# Designing a minibinder against ribosomal protein L7/L12

The target is ribosomal protein L7/L12 from Streptomycetaceae, possibly a single domain of it.

Target sequence: MPEYVELVCDEMPLSVVVLDPGPRAVEVTKVLRRLTGLSLWHSKTLISSVPATVLEDLPEDAAATAATALREAGALVEVRRQPMSPAQS

The starting design is a helical minibinder of 91 residues: PETLEELLEEMAELIEEAVEELEEEEGEEAERAERLLEFIFEHFGADPHAMIRAMRRVIEAIERSGRLSPRMRRIIRRMRDVIELLERLLQ

Predicted starting complex, target first:
């Protein structure tokens, strides 16, 4: 195995967090369904309990693109560096 | 057989379709109905009896507007059917 497989760790994984779906929850949910592949109901349930992490393990440009789409739909969105994944949370 | 989850998914889809129809209409009543549907969509499931009552009031307001497309009439009819099924499951 190449010794440089771990060089990809230079790219910190990012998550996208919805803080508030805003006044157009249907539009935000349609965007979420497109981004996550979940059903409309399940995508809607993601934003029923904000703050909600809706996407994980993204490179920076993918996280920015997703955040832009959600913000254009009217949501308040934050892109966060993913924390260490403890066995709890 | 229709489960609670299947009925909730259908209601979400019906609300989405209704919002799309109302977005094509002009007027303060259409905008208000759209905003009420958005609110119901966001909160449906948390207090389902209150949301069902709110949904019935929005349906009546849309019907009283007197400008129902054939598609909107079908949406509303199915919404009422889904509401009745949800009430039976939620008792």
């Amino acid at each position: 195995m190449p010794e440089y497989v771990e060089l990809v760790c230079d790219e910190m994984p990012l998550s996208v967090v919805v803080l508030d779906p805003g006044p157009r929850a249907v539009e935000v949910t349609k965007v979420l369904r497109r981004l996550t592949g979940l059903s409309l109901w399940h995508s809607k349930t993601l934003i029923s309990s904000v703050p909600a992490t809706v996407l994980e393990d993204l490179p920076e440009d993918a996280a920015a693109t997703a955040a832009t789409a959600l913000r254009e739909a009217g949501a308040l969105v934050e892109v966060r560096r993913q924390p260490m994944s403890p066995a709890q949370s | 057989p229709e489960t609670l989850e299947e009925l909730l998914e259908e209601m979400a889809e019906l609300i989405e379709e209704a919002v799309e129809e109302l977005e094509e209409e002009e007027g303060e009543e259409a905008e208000r109905a759209e905003r009420l549907l958005e609110f119901i969509f966001e909160h449906f499931g948390a207090d389902p009896h209150a949301m069902i009552r709110a949904m019935r009031r929005v349906i009546e307001a849309i019907e009283r507007s007197g400008r129902l497309s054939p598609r909107m009439r079908r949406i509303i009819r199915r919404m009422r059917d889904v509401i009745e099924l949800l009430e039976r499951l939620l008792q």

The site is mostly helical, spanning target residues Pro23 to Lys30 and Ser39 to Ser48, and the binder meets it with helices 1 and 2. Every structure and binding verdict here comes from computation rather than experiment.

## L8I/F41Y/F44D

Does L8I/F41Y/F44D give better predicted affinity than the starting design has? No, far poorer. The mutant cannot be placed reliably on the target. Originally, binder Leu8 rests on target Trp41, binder Phe41 lies against Ala25, Val26, Thr29 and Lys44, and binder Phe44 grazes Trp41 and Lys44. A hydroxyl or charge may suit these largely nonpolar contacts poorly, but the mutations cannot be judged separately.

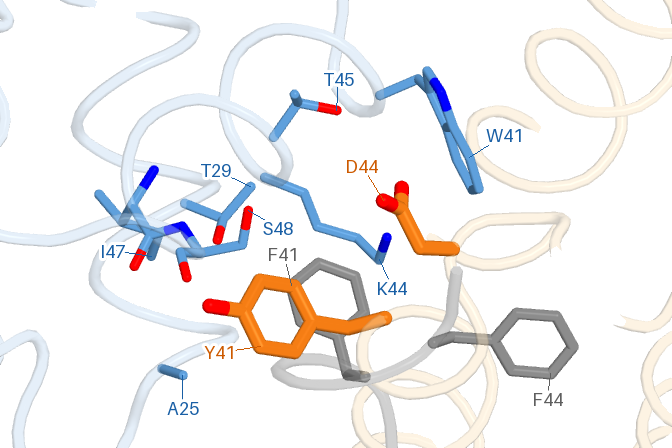
F41Y and F44D near target Ala25, Thr29, Trp41 and Lys44, with old side chains gray, new ones orange and target residues blue. In every panel, a dashed line is a polar contact in that particular model; a bond that most other predictions lack is treated as absent in the text.

## F41L

Is F41L bad news for predicted binding? Yes, it is, and the binding arrangement becomes uncertain. This lone mutation in helix 2 keeps the side chain hydrophobic but removes the ring. Leucine is probably too small to span the surface from target Ala25 to Lys44.

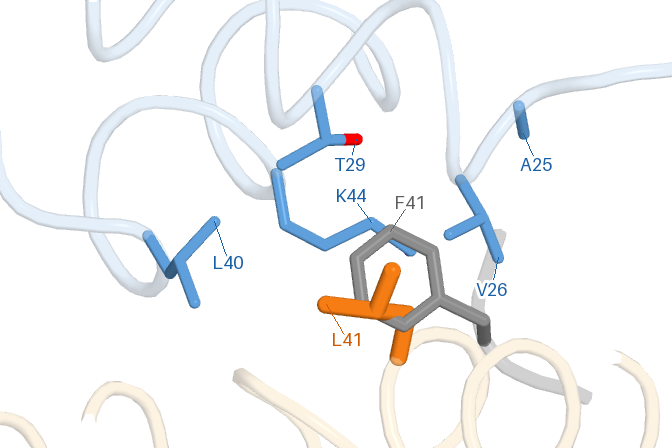
F41L beside target Ala25, Val26, Thr29 and Lys44.

## A12M/E16Y/E38M

In what direction, if any, does A12M/E16Y/E38M move predicted binding? Downward, with no dependable pose. In the starting design, binder Ala12 touches target Leu40, Glu16 lies across Val26, Lys30 and Leu40, and Glu38 hydrogen-bonds to the backbone of Ala25 and Val26. Methionine cannot replace those bonds, and the larger residues on helix 1 may crowd Leu40.

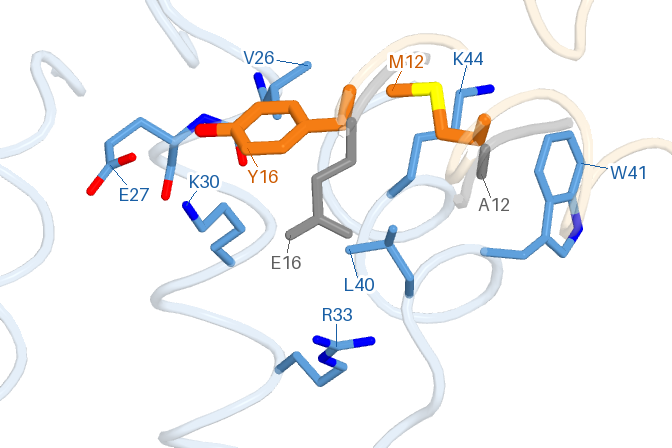
E16Y and A12M laid onto the earlier pose, near target Val26, Lys30 and Leu40.

## E16V

Does E16V weaken the modelled interaction? Yes, it does. Valine looks reasonable beside target Val26 and Leu40, although it gives up a negative charge near Lys30. The mutant yields no trustworthy pose, so contacts cannot settle the cause.

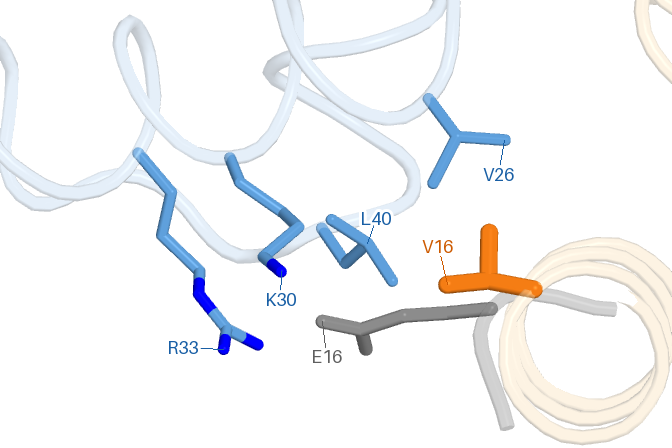
E16V laid onto the earlier pose, near target Val26, Lys30 and Leu40.

## E16V/E31R/A61E

What does E16V/E31R/A61E do to predicted affinity? It raises it, making this the best design so far. Binder Val16 keeps the glutamate's contacts with target Val26, Lys30 and Leu40, while Arg31 in helix 2 and Glu61 in helix 3 make no lasting target contact. Binder Glu9 actually loses hydrogen bonds to Ser39 and Leu40, Ala12 leaves Leu40, and binder Glu23 approaches the like-charged target Glu27.

These contacts do not explain the gain. Since E16V alone fares worse, one or both of the other mutations matter, perhaps by steadying the binder's fold.

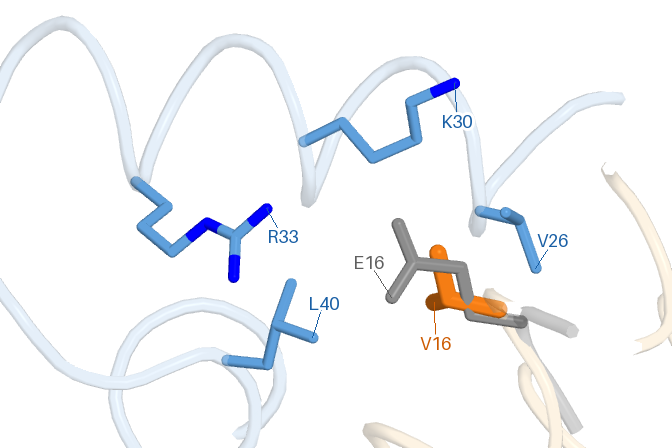
E16V beside target Val26, Lys30 and Leu40.

## E13Q/F41L/F44A

Does E13Q/F41L/F44A sacrifice predicted binding strength? Yes, a great deal. Binder Gln13 still touches target Leu40, but Leu41 keeps only Lys44, abandoning Ala25, Val26 and Thr29. In the loop, Ala44 only brushes Trp41 and lacks the earlier backbone hydrogen bond to Lys44. Binder Glu5 also loses its bond to His42. F41L is the leading suspect, having already hurt by itself.

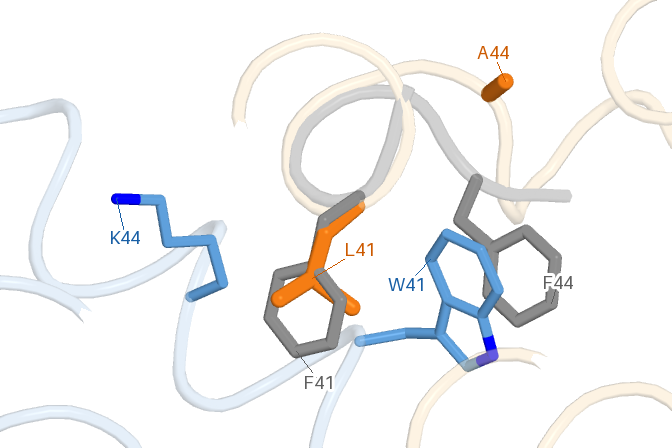
F41L and F44A near target Trp41 and Lys44, with the old binder laid onto the new pose.

## V19W/E38W/E42I

Does V19W/E38W/E42I give better predicted affinity than the best design so far has? No, far poorer, and no convincing complex forms. Before mutation, binder Val19 touches target Val26, Glu38 bonds to the backbone of Ala25 and Val26, and Glu42 rests on Ala25. Tryptophans may overcrowd this patch, and Trp38 has no side-chain oxygen to accept hydrogen bonds.

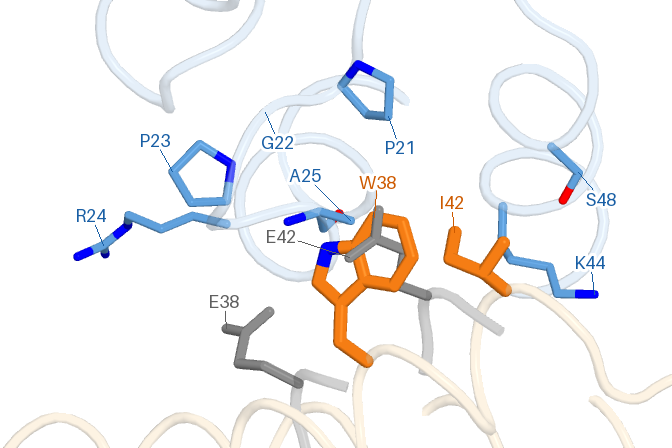
E38W and E42I near target Arg24, Ala25 and Lys44.

## E5V/L8M/A12Y

Is E5V/L8M/A12Y bad news for modelled binding? Yes, it is. Binder Met8 and Tyr12 lean on target Trp41 just as their predecessors do, so they reach no new partner. Val5 gives up the glutamate's hydrogen bond to target His42 and only skims Trp41. That lost bond is a plausible cause, though it is not tested alone.

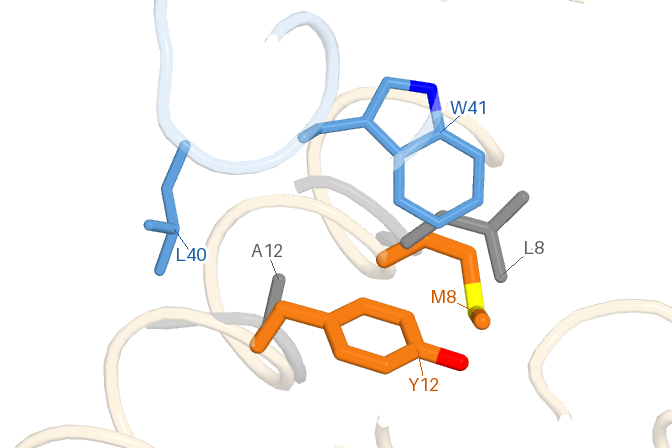
A12Y and L8M beside target Leu40 and Trp41.

## E9P/E13K/I15F

Which way, if any, does E9P/E13K/I15F move predicted binding? Sharply downward, leaving the pose unresolved. In the best design so far, binder Glu9 contacts target Trp41, Glu13 contacts Leu40, and Ile15 has no consistent partner. Proline lacks a backbone NH and may distort helix 1 right where it meets the target.

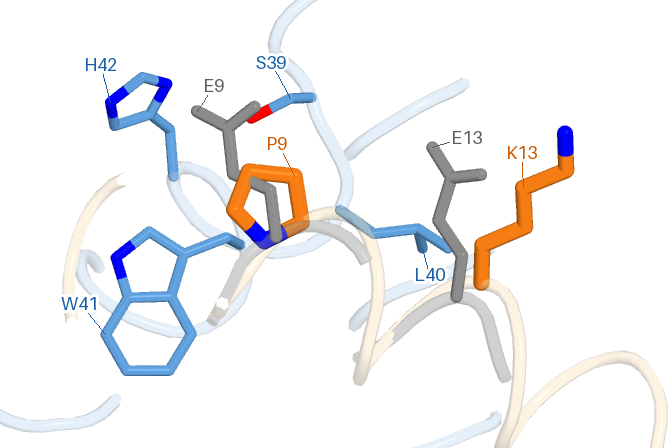
E9P and E13K laid onto the earlier pose, near target Ser39, Leu40 and Trp41.

## E38N/H43N/F44A

Does E38N/H43N/F44A weaken the predicted interaction? No, the interaction tightens, and this becomes the best design so far. Binder Asn38 preserves the contacts with target Arg24 and Val26 and the hydrogen bonds to the Ala25 and Val26 backbone, so a neutral amide can do this job. Asn43 gains a faint touch on Lys44. Ala44 still meets Trp41 but loses its backbone bond to Lys44. The contacts single out no cause, though the ring at binder position 44 is evidently dispensable here.

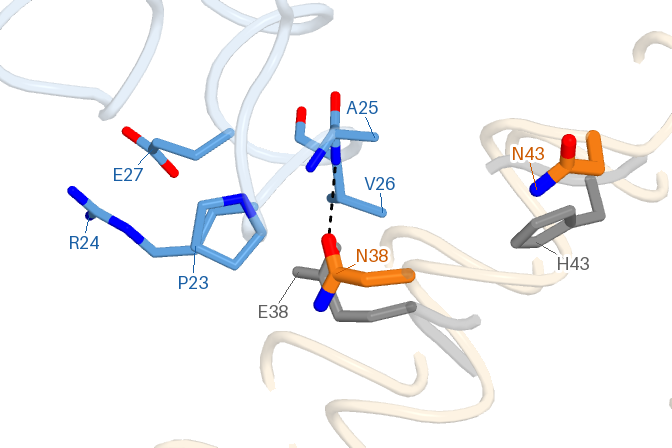
E38N and H43N, with target Arg24, Ala25 and Val26.

## L8N/E9I/I15P

What does L8N/E9I/I15P do to predicted affinity? It lowers it greatly, and the binder finds no settled position. Binder Leu8 loses the hydrocarbon side chain that covered target Trp41, and Ile9 cannot copy the glutamate's hydrogen bonds to the Leu40 and Trp41 backbone. Ile15 only grazed Val26, but proline there may bend helix 1. Any of these could contribute.

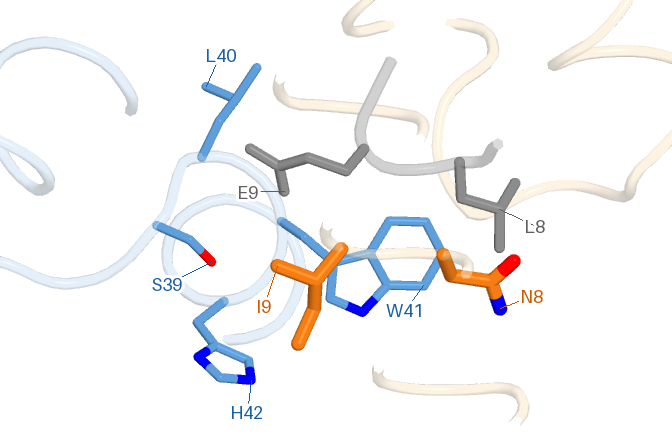
E9I and L8N near target Ser39, Leu40 and Trp41.

## E42G

Does E42G sacrifice predicted binding strength? No, strength improves, and the mutation is carried forward. Binder Glu42, late in helix 2, touches target Pro21 and Ala25 and bonds through its backbone to Lys44 and Ser48. Glycine merely brushes Ala25 and Lys44. Elsewhere, binder Glu9 gains contact with Ser39 and Met51 with Trp41, while Ala44 leaves Trp41. Removing bulk, or freeing the backbone near the loop, may let the whole binder seat better.

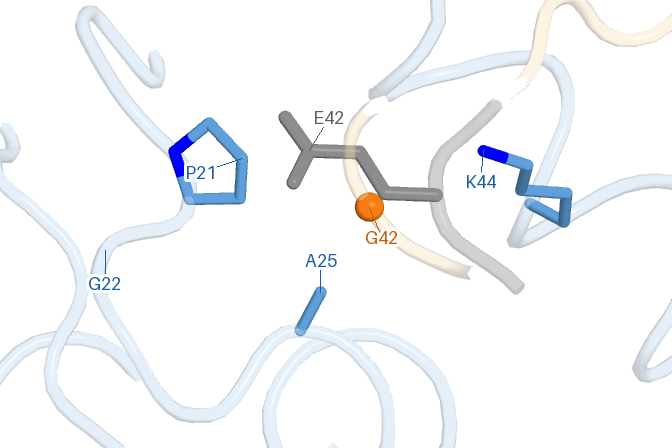
E42G near target Pro21, Ala25 and Lys44.

## V19Y/D47Q/M51S

Does V19Y/D47Q/M51S give better predicted affinity than the best design so far has? No, about equal, and it is not kept. Binder Tyr19 retains target Val26 and adds a hydrogen bond to Glu27, but Val16 loses Val26. Ser51 keeps Trp41 while losing Lys44, and loop position 47 stays out of contact. Gains and losses may cancel.

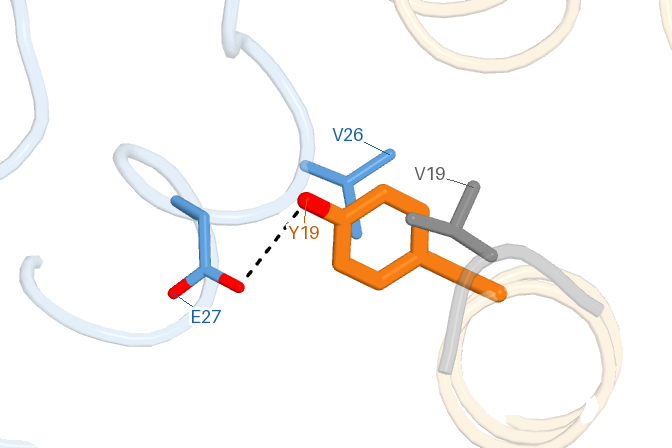
V19Y beside target Val26 and Glu27.

## E9M/A46D/M51F

Is E9M/A46D/M51F bad news for predicted binding? Yes, very bad. Binder Glu9 hydrogen-bonds to target Ser39 and the backbone of Leu40 and Trp41, whereas Met9 simply lies against Trp41. Asp46 loses alanine's contacts with Trp41 and Thr45, and Phe51 loses methionine's with Trp41 and Lys44. The damage around Trp41 is probably shared.

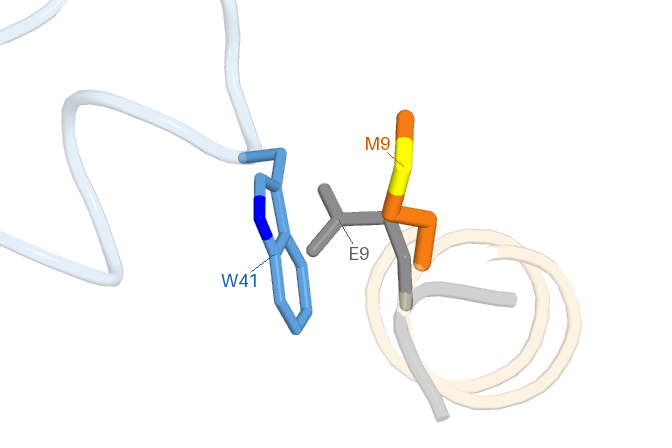
E9M beside target Trp41, with the old binder laid onto the new pose.

## A50S

In what direction, if any, does A50S move predicted binding? Upward, giving a new best design so far. Neither alanine nor serine at this helix 3 position holds a contact with the target, so the interface offers no explanation. The hydroxyl might stabilize the start of the helix and its neighboring loop.

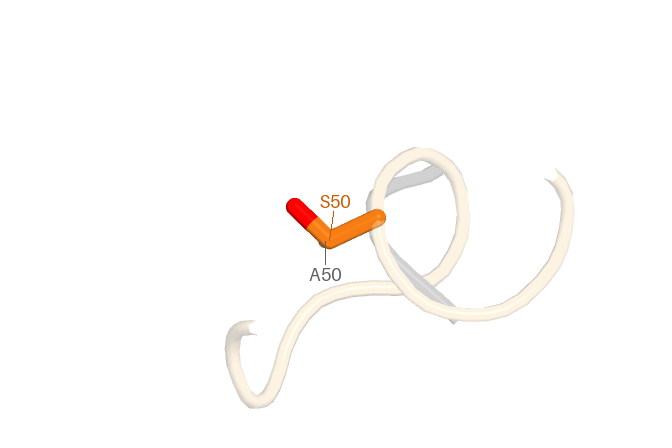
A50S, with no target residue close enough to draw.

## E9R/V16L/F41H

Does E9R/V16L/F41H weaken the modelled interaction? Yes, severely, and no credible pose remains. Arginine at binder position 9 cannot accept the hydrogen bonds that glutamate takes around target Ser39. His41 brings a smaller, more polar ring to Ala25, Val26 and Thr29, and Leu16 adds bulk beside Leu40. Positions 9 and 41 are the likelier culprits, though neither is isolated.

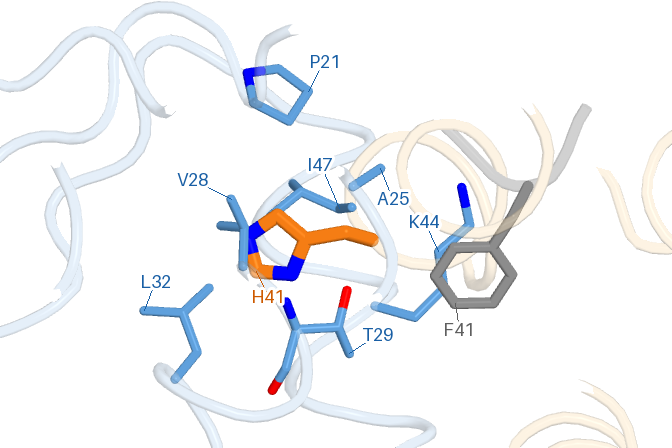
F41H laid onto the earlier pose, near target Ala25, Thr29 and Lys44.

## E5K/E13M/A46K

What does E5K/E13M/A46K do to predicted affinity? It lowers it greatly. Binder Lys5 loses the hydrogen bond to target His42, while Met13 keeps Leu40. Lys46 trades alanine's contact with Thr45 for a slight touch on Ser48, and binder Ala44 loses its backbone bonds to Lys44 and Ser48. A long, charged side chain may push this loop out of place.

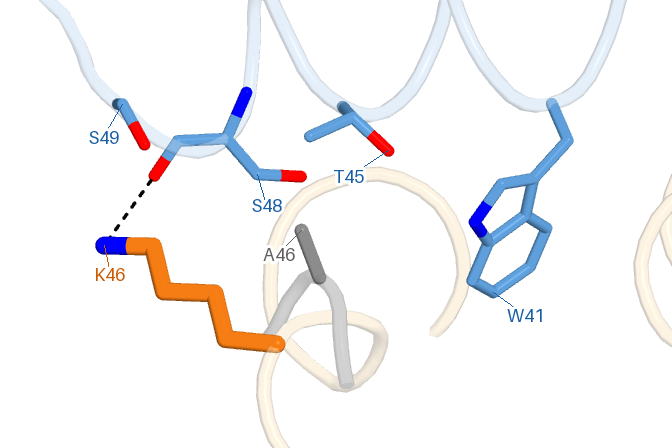
A46K near target Trp41, Thr45 and Ser48.

## The final design

The best design overall is the A50S mutant, which carries E16V/E31R/E38N/E42G/H43N/F44A/A50S/A61E relative to the start. It is predicted to bind far better, with a confidently modelled interface.

Final sequence: PETLEELLEEMAELIVEAVEELEEEEGEEARRAERLLNFIFGNAGADPHSMIRAMRRVIEEIERSGRLSPRMRRIIRRMRDVIELLERLLQ

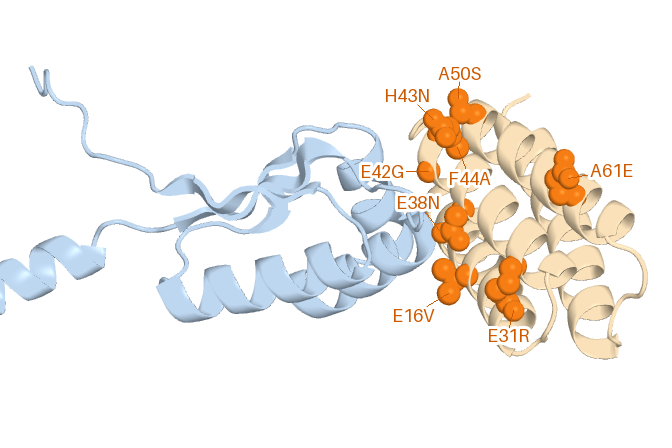
The final complex, with the target pale blue, the binder pale orange and side chains that differ from the start as orange spheres.

## What this target wants

The predictions favor phenylalanine at binder position 41, covering target Ala25, Val26, Thr29 and Lys44. They also favor hydrogen-bond acceptors in specific places: Glu9 at Ser39 and the Leu40 and Trp41 backbone, Glu5 at His42, and asparagine or glutamate at position 38 against the Ala25 and Val26 backbone. The evidence for these polar positions comes from combined mutations.

Around them, the favored design places modest nonpolar side chains: Leu8 and Met51 on target Trp41, Ala12 on Leu40, and Val16 and Val19 on Val26. Binder Glu20 forms a salt bridge with Lys30. Small residues suit the end of helix 2 and its loop, namely Gly42, Ala44 and Ala46. Positions away from the interface, such as Ser50, can help too.

The predictions argue against replacing Phe41 or the glutamates at 5 and 9, putting proline in helix 1, loading the Ala25 and Val26 patch with bulky residues, or placing a charge at position 46.